The starting design was a 92-residue, largely helical minibinder set against a bacterial mRNA interferase.

Target sequence: MNIQRGDIVLVDYPYTSSSETKVRPVLVIQNDRDNQRLKNTIVVQITSQTQRSLEPTQLLIVMAPPEGQESGLRQDSVINCVNLLTLDKDKILRKLGRLPNSLLQKVNDCLKAALELT

Starting design: MSLAEYVLFKLKNGSFGGFSVKGIKTEKDVNQFVQIVLKILDEYGLDRVKQLKDFINATKRFIKESKGKDRKTFKMLLKAFKKAYKEAKASQ

Predicted complex (target, then binder):
Amino acid sequence: MNIQRGDIVLVDYPYTSSSETKVRPVLVIQNDRDNQRLKNTIVVQITSQTQRSLEPTQLLIVMAPPEGQESGLRQDSVINCVNLLTLDKDKILRKLGRLPNSLLQKVNDCLKAALELT
Amino acid sequence: MSLAEYVLFKLKNGSFGGFSVKGIKTEKDVNQFVQIVLKILDEYGLDRVKQLKDFINATKRFIKESKGKDRKTFKMLLKAFKKAYKEAKASQ
């Protein structure tokens, strides 16, 4: 499957608790040169749990505006940039949608906060 | 449905940003909810003055349609949205 930075994809998410296999959306954040050549990609968690929404490491996806609708998500969600994962691309089940560039720039700020980068 | 109506509808009938109308008890809760709204406006590049005016107007409608504790909560939100609106106008 060809994936790009900013894609929102459905994955077989590893290392869940006592739950069985969990299928979850994630945001692809790895650069596209490496997405084209490597077996793995780098993703961040998307969760419907919005309790941390005010933290600088969190970006809200709201379904009302067109940018949220382009995500392919079914409900308001949070991109949790603290939860990064290197994932085998074979774990990607399908593309749901994508984050437009305007929001992806805000994700860059969330990633910088999560990793203490300037 | 406007962003303001969507957000307040979700607050009243479910949850938005980790809050529900029943779960907003204190002025701290109100302020945190307004901060979530402001964060969304920034994330989506939306005009604060225009959007907060929409939130004020929508909140007035939700006050009229609500009773008891829910109505009191929307009245607290109205006051906080008006304060945020004044601050946004002063920064223009």

Every structure and binding outcome here came from computation, not measurement.

Helix 2 of the binder supplied most of the interface. Its Gln32, Gln35, Ile36 and Lys39 gathered around target Leu54, Ile40 rested on target Leu60 and Val62, and Asp42 formed a salt bridge with target Lys106. Lys39, Glu43 and Tyr44 hydrogen-bonded to the target's backbone. Outside this helix, binder Tyr6 and Phe16 met target Val62 and Asp76, and the backbone of binder Gly18 bonded to target Thr50.

Edits always refer to the binder. Each variant was compared with the baseline, the best design up to that point.

## Variant 1: positions 17, 36 and 44

For the p.Gly17His + p.Ile36Met + p.Tyr44Trp variant, predicted binding strength shrank sharply. Gly17 had grazed target Thr50 and Ser53, Ile36 had leaned on target Leu54, and Tyr44 had bonded to the backbone of target Leu60 and Val62. No reliable pose emerged. Tryptophan lacks tyrosine's hydroxyl, but any of the edits could have been responsible.

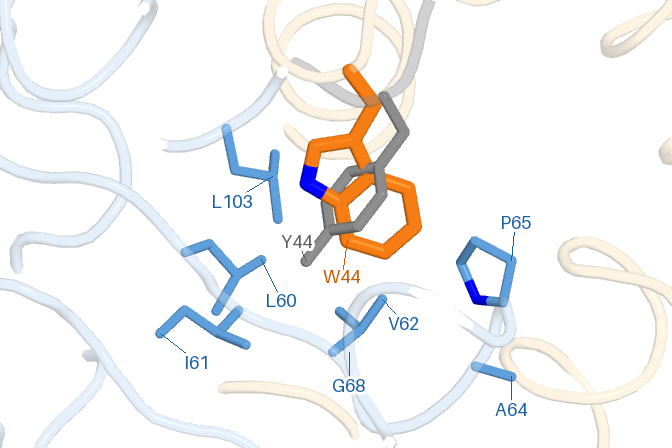
The p.Tyr44Trp edit, old side chain gray and new orange, with target residues including Leu60, Val62 and Pro65 in blue. Throughout, dashed lines are the polar contacts of just the one model drawn; only those that persist from model to model count as bonds in the text.

## Variant 2: positions 3, 6 and 32

With p.Leu3Phe + p.Tyr6Gln + p.Gln32Val in place, the design was predicted to bind far worse. Phe3 met target Ala64 and Pro65 more fully than leucine had, but Gln6 lost tyrosine's packing and its hydrogen bond to target Asp76, and Val32 only brushed target Leu54. Binder Gly17 gained a backbone bond to Asp76, while Gly18 and Tyr44 lost their bonds to target Thr50 and Leu60, respectively. The losses apparently outweighed the gains.

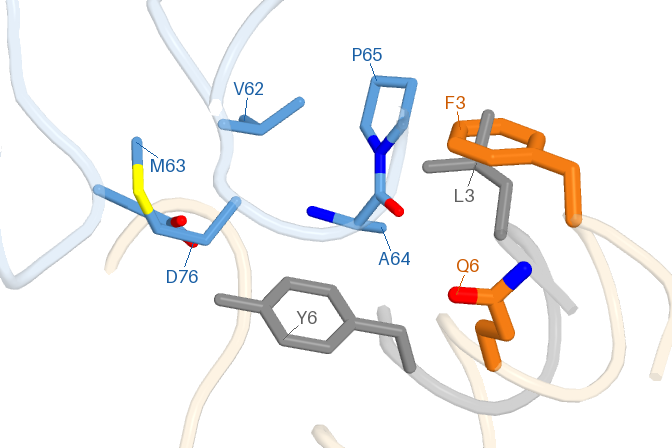
The p.Tyr6Gln + p.Leu3Phe edits beside target Val62, Ala64, Pro65 and Asp76.

## Variant 3: positions 6, 18 and 36

As a result of p.Tyr6Ser + p.Gly18Ser + p.Ile36Val, predicted affinity fell steeply, and the binder could not be placed with confidence. Tyr6 had covered target Val62, Ala64 and Asp76, a patch that serine is probably too short to span. Its effect could not be separated from the edits beside target Thr50 and Leu54.

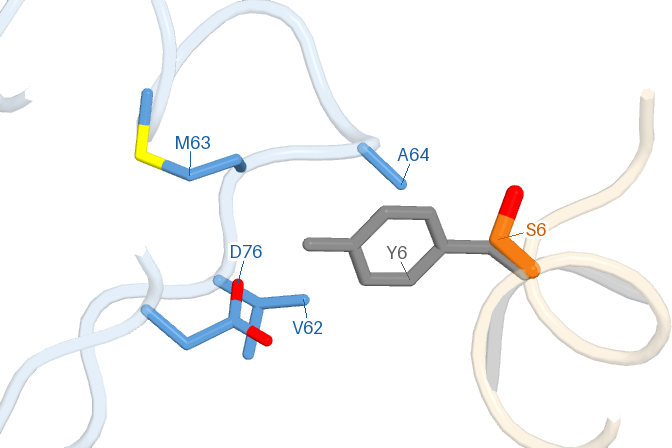
The p.Tyr6Ser edit laid onto the baseline pose, near target Val62, Ala64 and Asp76.

## Variant 4: positions 18, 39 and 40

The computed binding call for p.Gly18Thr + p.Lys39Ser + p.Ile40Trp was a large loss, with no dependable pose. Serine may have fallen short of the target Gln58 backbone that Lys39 had reached, while tryptophan may have crowded target Leu60 and Val62. Threonine could also have strained the loop bonded to target Thr50.

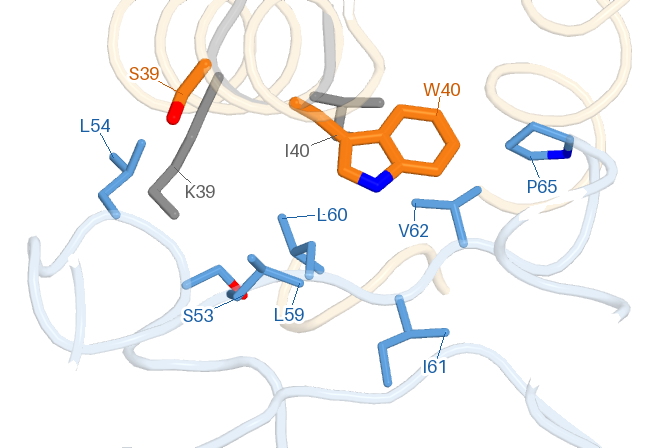
The p.Lys39Ser + p.Ile40Trp edits laid onto the baseline pose, near target Ser53, Leu54, Leu60 and Val62.

## Variant 5: positions 16 and 43

With p.Phe16Tyr + p.Glu43Gly, recognition of the target was expected to deteriorate severely. Phe16 had lain against target Val62 and Asp76, while Glu43 had touched target Leu59 and bonded to the Leu60 backbone. The new contacts were uncertain. Glycine removes the side chain and tends to loosen helices, although the added hydroxyl at position 16 may also have mattered.

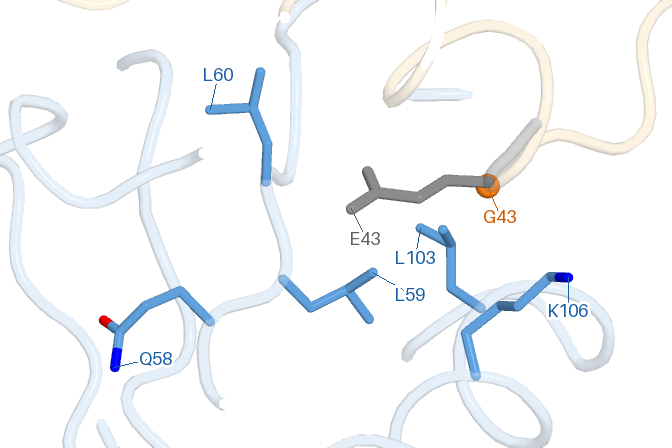
The p.Glu43Gly edit beside target Gln58, Leu59 and Leu60.

## Variant 6: positions 6 and 44

For the p.Tyr6Glu + p.Tyr44His variant, modelled binding weakened greatly, leaving no trustworthy pose. Both tyrosines had combined ring packing on target Val62 with hydrogen bonding. Glutamate may have been repelled by target Asp76, and the shorter histidine may have missed the target's backbone.

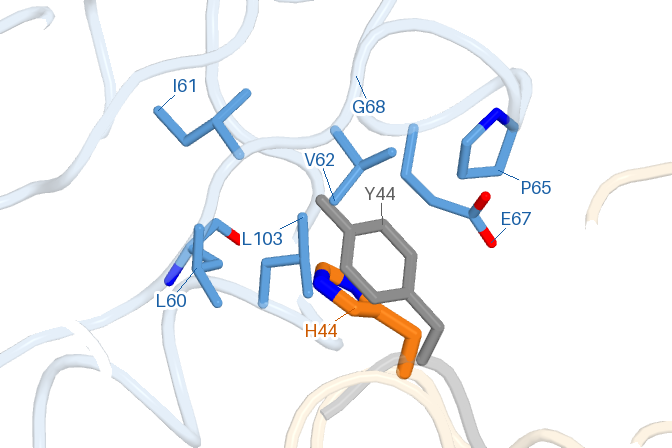
The p.Tyr44His edit laid onto the baseline pose, near target Leu60, Val62, Pro65 and Leu103.

## Variant 7: positions 17, 32 and 90

With p.Gly17Ile + p.Gln32Lys + p.Ala90Lys in place, the design was predicted to bind much worse, and its placement was unclear. Ala90 had made no lasting target contact. A branched side chain beside target Thr50 and Ser53, or a new charge beside target Leu54, therefore seemed the likelier cause.

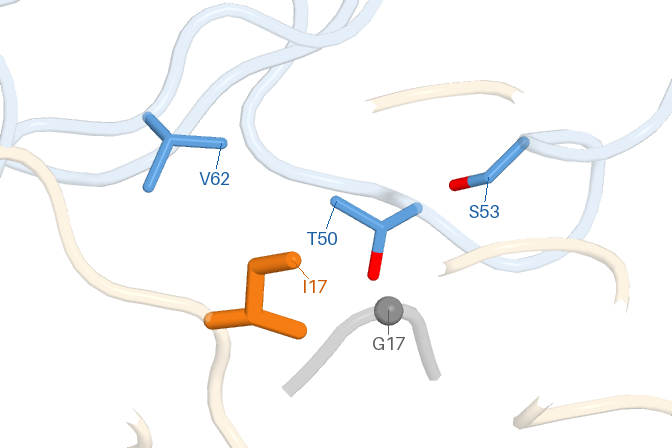
The p.Gly17Ile edit laid onto the baseline pose, near target Thr50, Ser53 and Val62.

## Variant 8: positions 43 and 46

As a result of p.Glu43Thr + p.Leu46Met, predicted affinity increased. Thr43 kept the contact with target Leu59 but gave up glutamate's bond to the Leu60 backbone. Met46 settled against target Pro65, where leucine had had no steady partner. Binder Lys39 also traded its packing on target Ser53 for hydrogen bonds to the backbone of Ser53 and Glu55.

Methionine's longer, flexible side chain plausibly extended the nonpolar interface, though neither edit was tested alone. Both were carried forward as the new baseline.

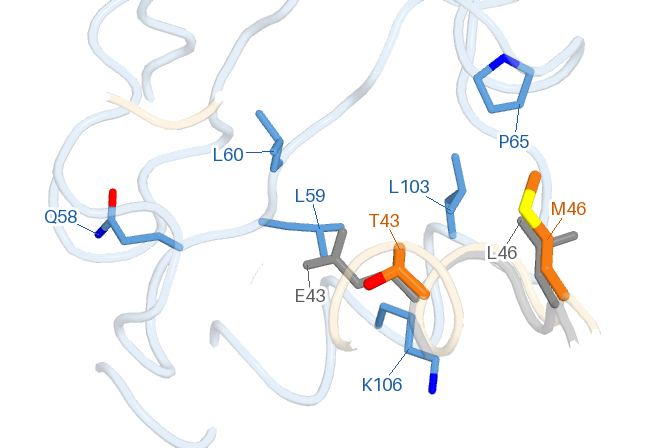
The p.Glu43Thr + p.Leu46Met edits beside target Leu59, Leu60 and Pro65.

## Variant 9: position 18

The computed binding call for p.Gly18Gln was a loss. Glutamine reached target Gln51, but the backbone bond to target Thr50 disappeared, as did a contact between binder Phe16 and target Leu60. Glycine permits backbone shapes that other residues resist, and this loop may have relied on one.

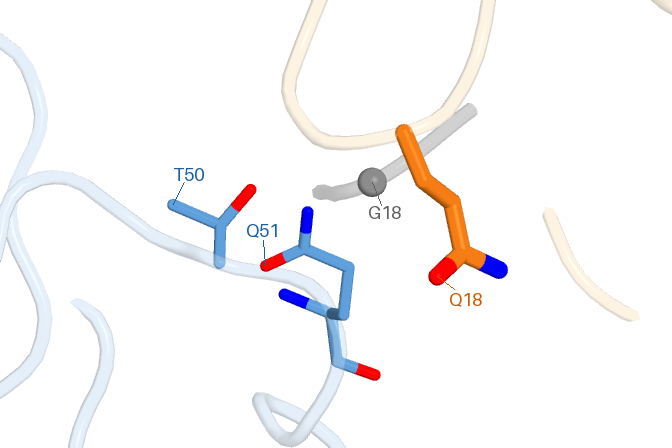
The p.Gly18Gln edit beside target Thr50 and Gln51.

## Variant 10: position 20

With p.Ser20Thr, recognition was expected to continue essentially unaltered. Neither residue at this loop position touched the target consistently, so the extra methyl group presumably had little to act on. The edit was not kept.

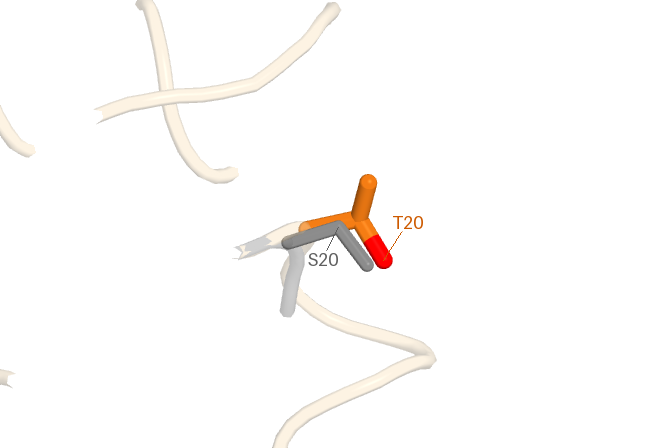
The p.Ser20Thr edit, with no target residue close enough to be drawn.

## Variant 11: position 44

For the p.Tyr44Ile variant, predicted binding strength dropped drastically, and no convincing pose remained. In the baseline, Tyr44 had bonded to the backbone of target Val62 and nestled against Pro65, Glu67 and Leu103. Isoleucine offers neither a ring nor a hydroxyl, so this single edit suggested that hydrophobicity alone was insufficient.

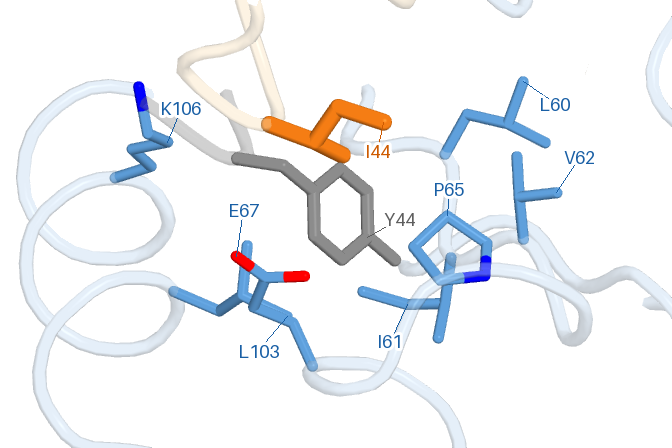
The p.Tyr44Ile edit among target Val62, Pro65, Glu67 and Leu103.

## Variant 12: position 44

With p.Tyr44Met in place, the design was predicted to bind far worse, again without a settled pose. Methionine is longer and more pliable than isoleucine, yet it cannot reproduce tyrosine's bond to target Val62. Together, the two variants pointed to a need for the ring, its hydroxyl, or both.

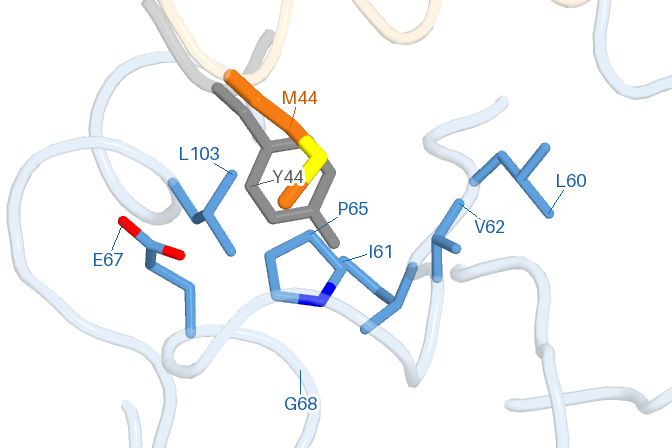
The p.Tyr44Met edit among target Val62, Pro65, Glu67 and Leu103.

## Variant 13: position 17

As a result of p.Gly17Ala, modelled affinity rose. Glycine had skimmed target Thr50, Gln51 and Ser53, and alanine added a light touch on Leu60. The methyl group may have filled a small gap or steadied the loop, though such faint contacts explained little. This variant became the baseline.

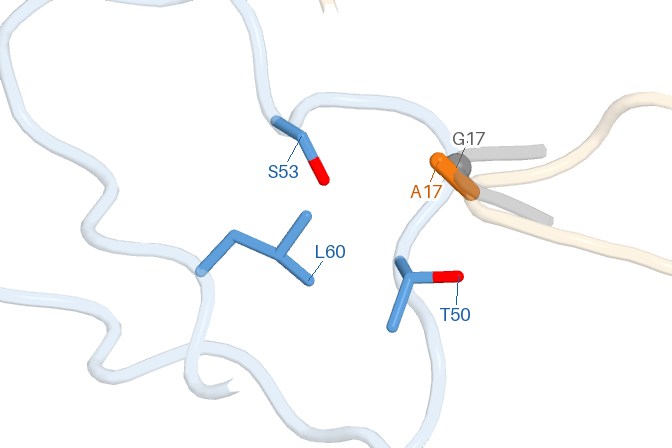
The p.Gly17Ala edit beside target Thr50, Ser53 and Leu60.

## Variant 14: positions 17, 40 and 58

The computed binding call for p.Ala17Gly + p.Ile40Val + p.Ala58Val was a gain. The restored Gly17 kept alanine's faint contacts. Val40 held on to target Val62 but no longer pressed on Leu60, and binder position 58, in helix 3, still had no regular target contact. Binder Tyr44 gained packing on target Val62 and lost a bond to the Leu60 backbone.

Since alanine had just outperformed glycine, the benefit more likely came from one or both valines, perhaps through a reseating of helix 2. All three edits entered the baseline.

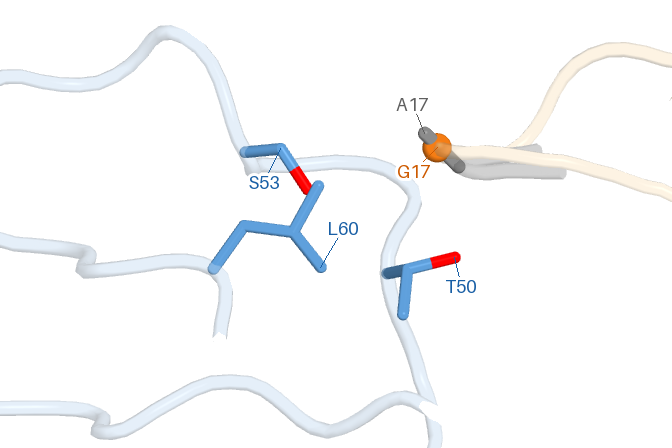
The p.Ala17Gly edit beside target Thr50, Ser53 and Leu60.

## Variant 15: positions 39, 43 and 44

With p.Lys39Tyr + p.Thr43Trp + p.Tyr44Asp, recognition was expected to deteriorate badly, and the pose was unresolved. Lys39 had bonded to the backbone of target Ser53, Glu55 and Gln58, a network suited to lysine's ammonium group and hard for tyrosine to copy. Bulk beside target Leu59 and a charge replacing the Tyr44 ring were also plausible causes.

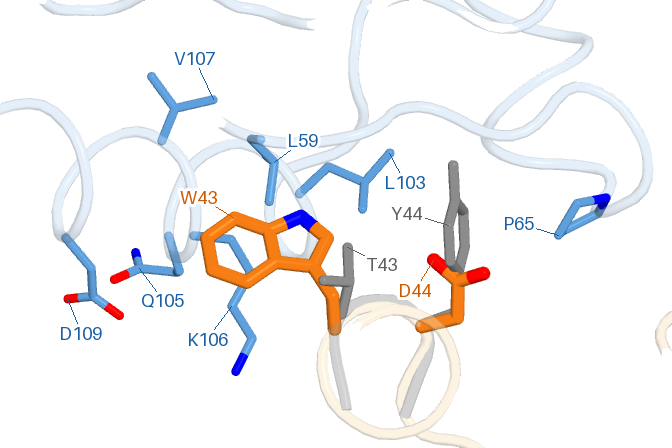
The p.Tyr44Asp + p.Thr43Trp edits laid onto the baseline pose, near target Leu59, Pro65, Leu103 and Lys106.

## Variant 16: positions 32, 43 and 44

For the p.Gln32Met + p.Thr43Trp + p.Tyr44Trp variant, predicted binding strength shrank greatly. The replaced residues had contacted target Leu54, Leu59 and the Val62 region, respectively, and no credible arrangement took their place. Adjacent tryptophans may have overfilled the site while also removing the tyrosine hydroxyl.

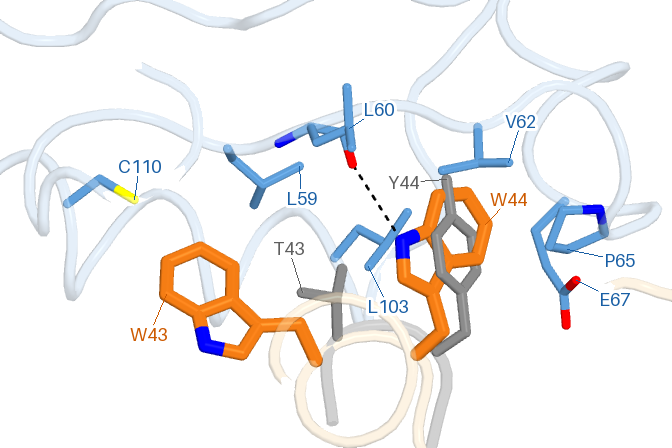
The p.Tyr44Trp + p.Thr43Trp edits among target Leu59, Val62, Pro65 and Leu103.

## Variant 17: positions 3 and 16

With p.Leu3Lys + p.Phe16Arg in place, the design was predicted to bind much more weakly and could not be positioned reliably. Leu3 had brushed target Val62 and Ala64, and Phe16 had covered target Leu60 and Val62. Burying charged groups against these nonpolar residues was probably costly.

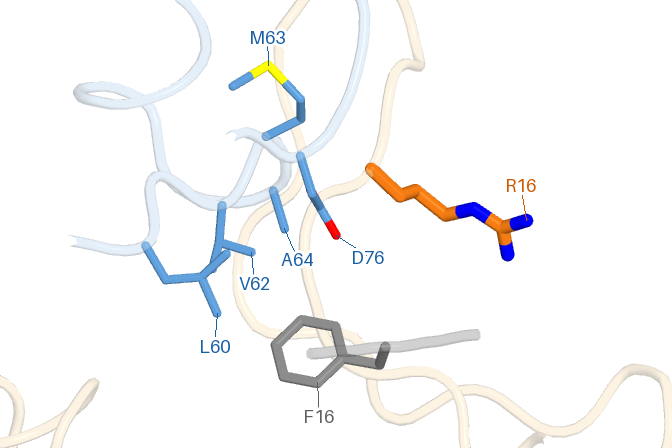
The p.Phe16Arg edit laid onto the baseline pose, near target Leu60, Val62 and Asp76.

## Variant 18: positions 17 and 39

As a result of p.Gly17Gln + p.Lys39Thr, predicted affinity decreased sharply. Gln17 fitted against target Thr50 and Leu60 and bonded to Ser53, while Thr39 rested on target Leu54. However, lysine's bonds to the target backbone vanished. Binder Phe16 also lost target Leu60, Gly18 lost its bond to target Thr50, and Asp42 lost its salt bridge to target Lys106. The new local contacts seemingly came at the expense of the wider interface.

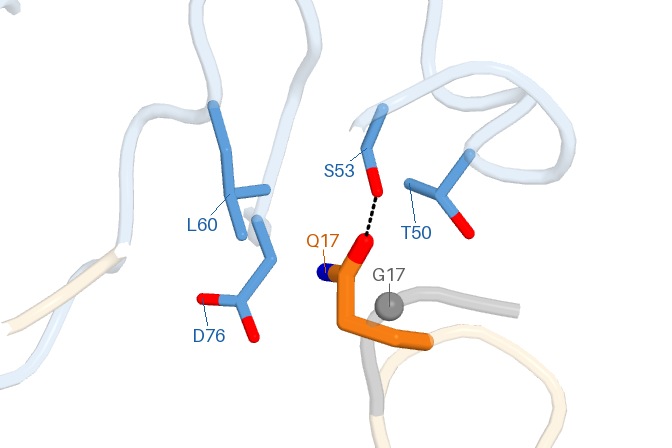
The p.Gly17Gln edit beside target Thr50, Ser53, Leu60 and Asp76.

## The best design and what the target favored

Variant 14 was the best overall, with a confidently modelled interface and far better predicted binding than the start. Its net edits were p.Ile40Val + p.Glu43Thr + p.Leu46Met + p.Ala58Val.

Final design: MSLAEYVLFKLKNGSFGGFSVKGIKTEKDVNQFVQIVLKVLDTYGMDRVKQLKDFINVTKRFIKESKGKDRKTFKMLLKAFKKAYKEAKASQ

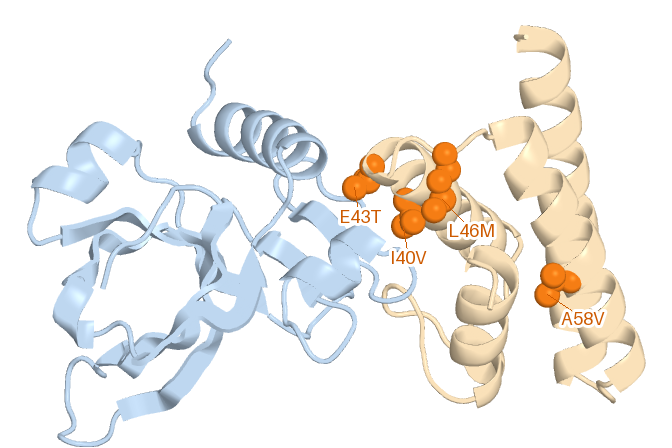
The whole final complex, target pale blue and binder pale orange, with side chains that differ from the start as orange spheres.

The predictions favored a binder that covered the target's nonpolar residues from Leu54 to Pro65 while hydrogen-bonding to the nearby backbone. The clearest preference was for tyrosine at binder position 44, which did both jobs. Every variant that replaced it fared far worse, including the single edits. A single edit also supported glycine at position 18, with its backbone bond to target Thr50.

Combined edits gave less direct support for a long hydrogen-bond donor at binder Lys39, a hydroxyl-bearing ring at Tyr6 and a nonpolar ring at Phe16. The best design also had compact side chains at positions 40 and 43 and a methionine at 46 reaching target Pro65. It kept binder Gln32, Gln35 and Ile36 around target Leu54, and the acidic Asp42 opposite target Lys106.

At binder position 17, the predictions favored glycine or alanine. They disfavored variants with larger residues there, tryptophan at 40 or 43, or charges in place of the interface's aromatic rings, although those edits always came with others.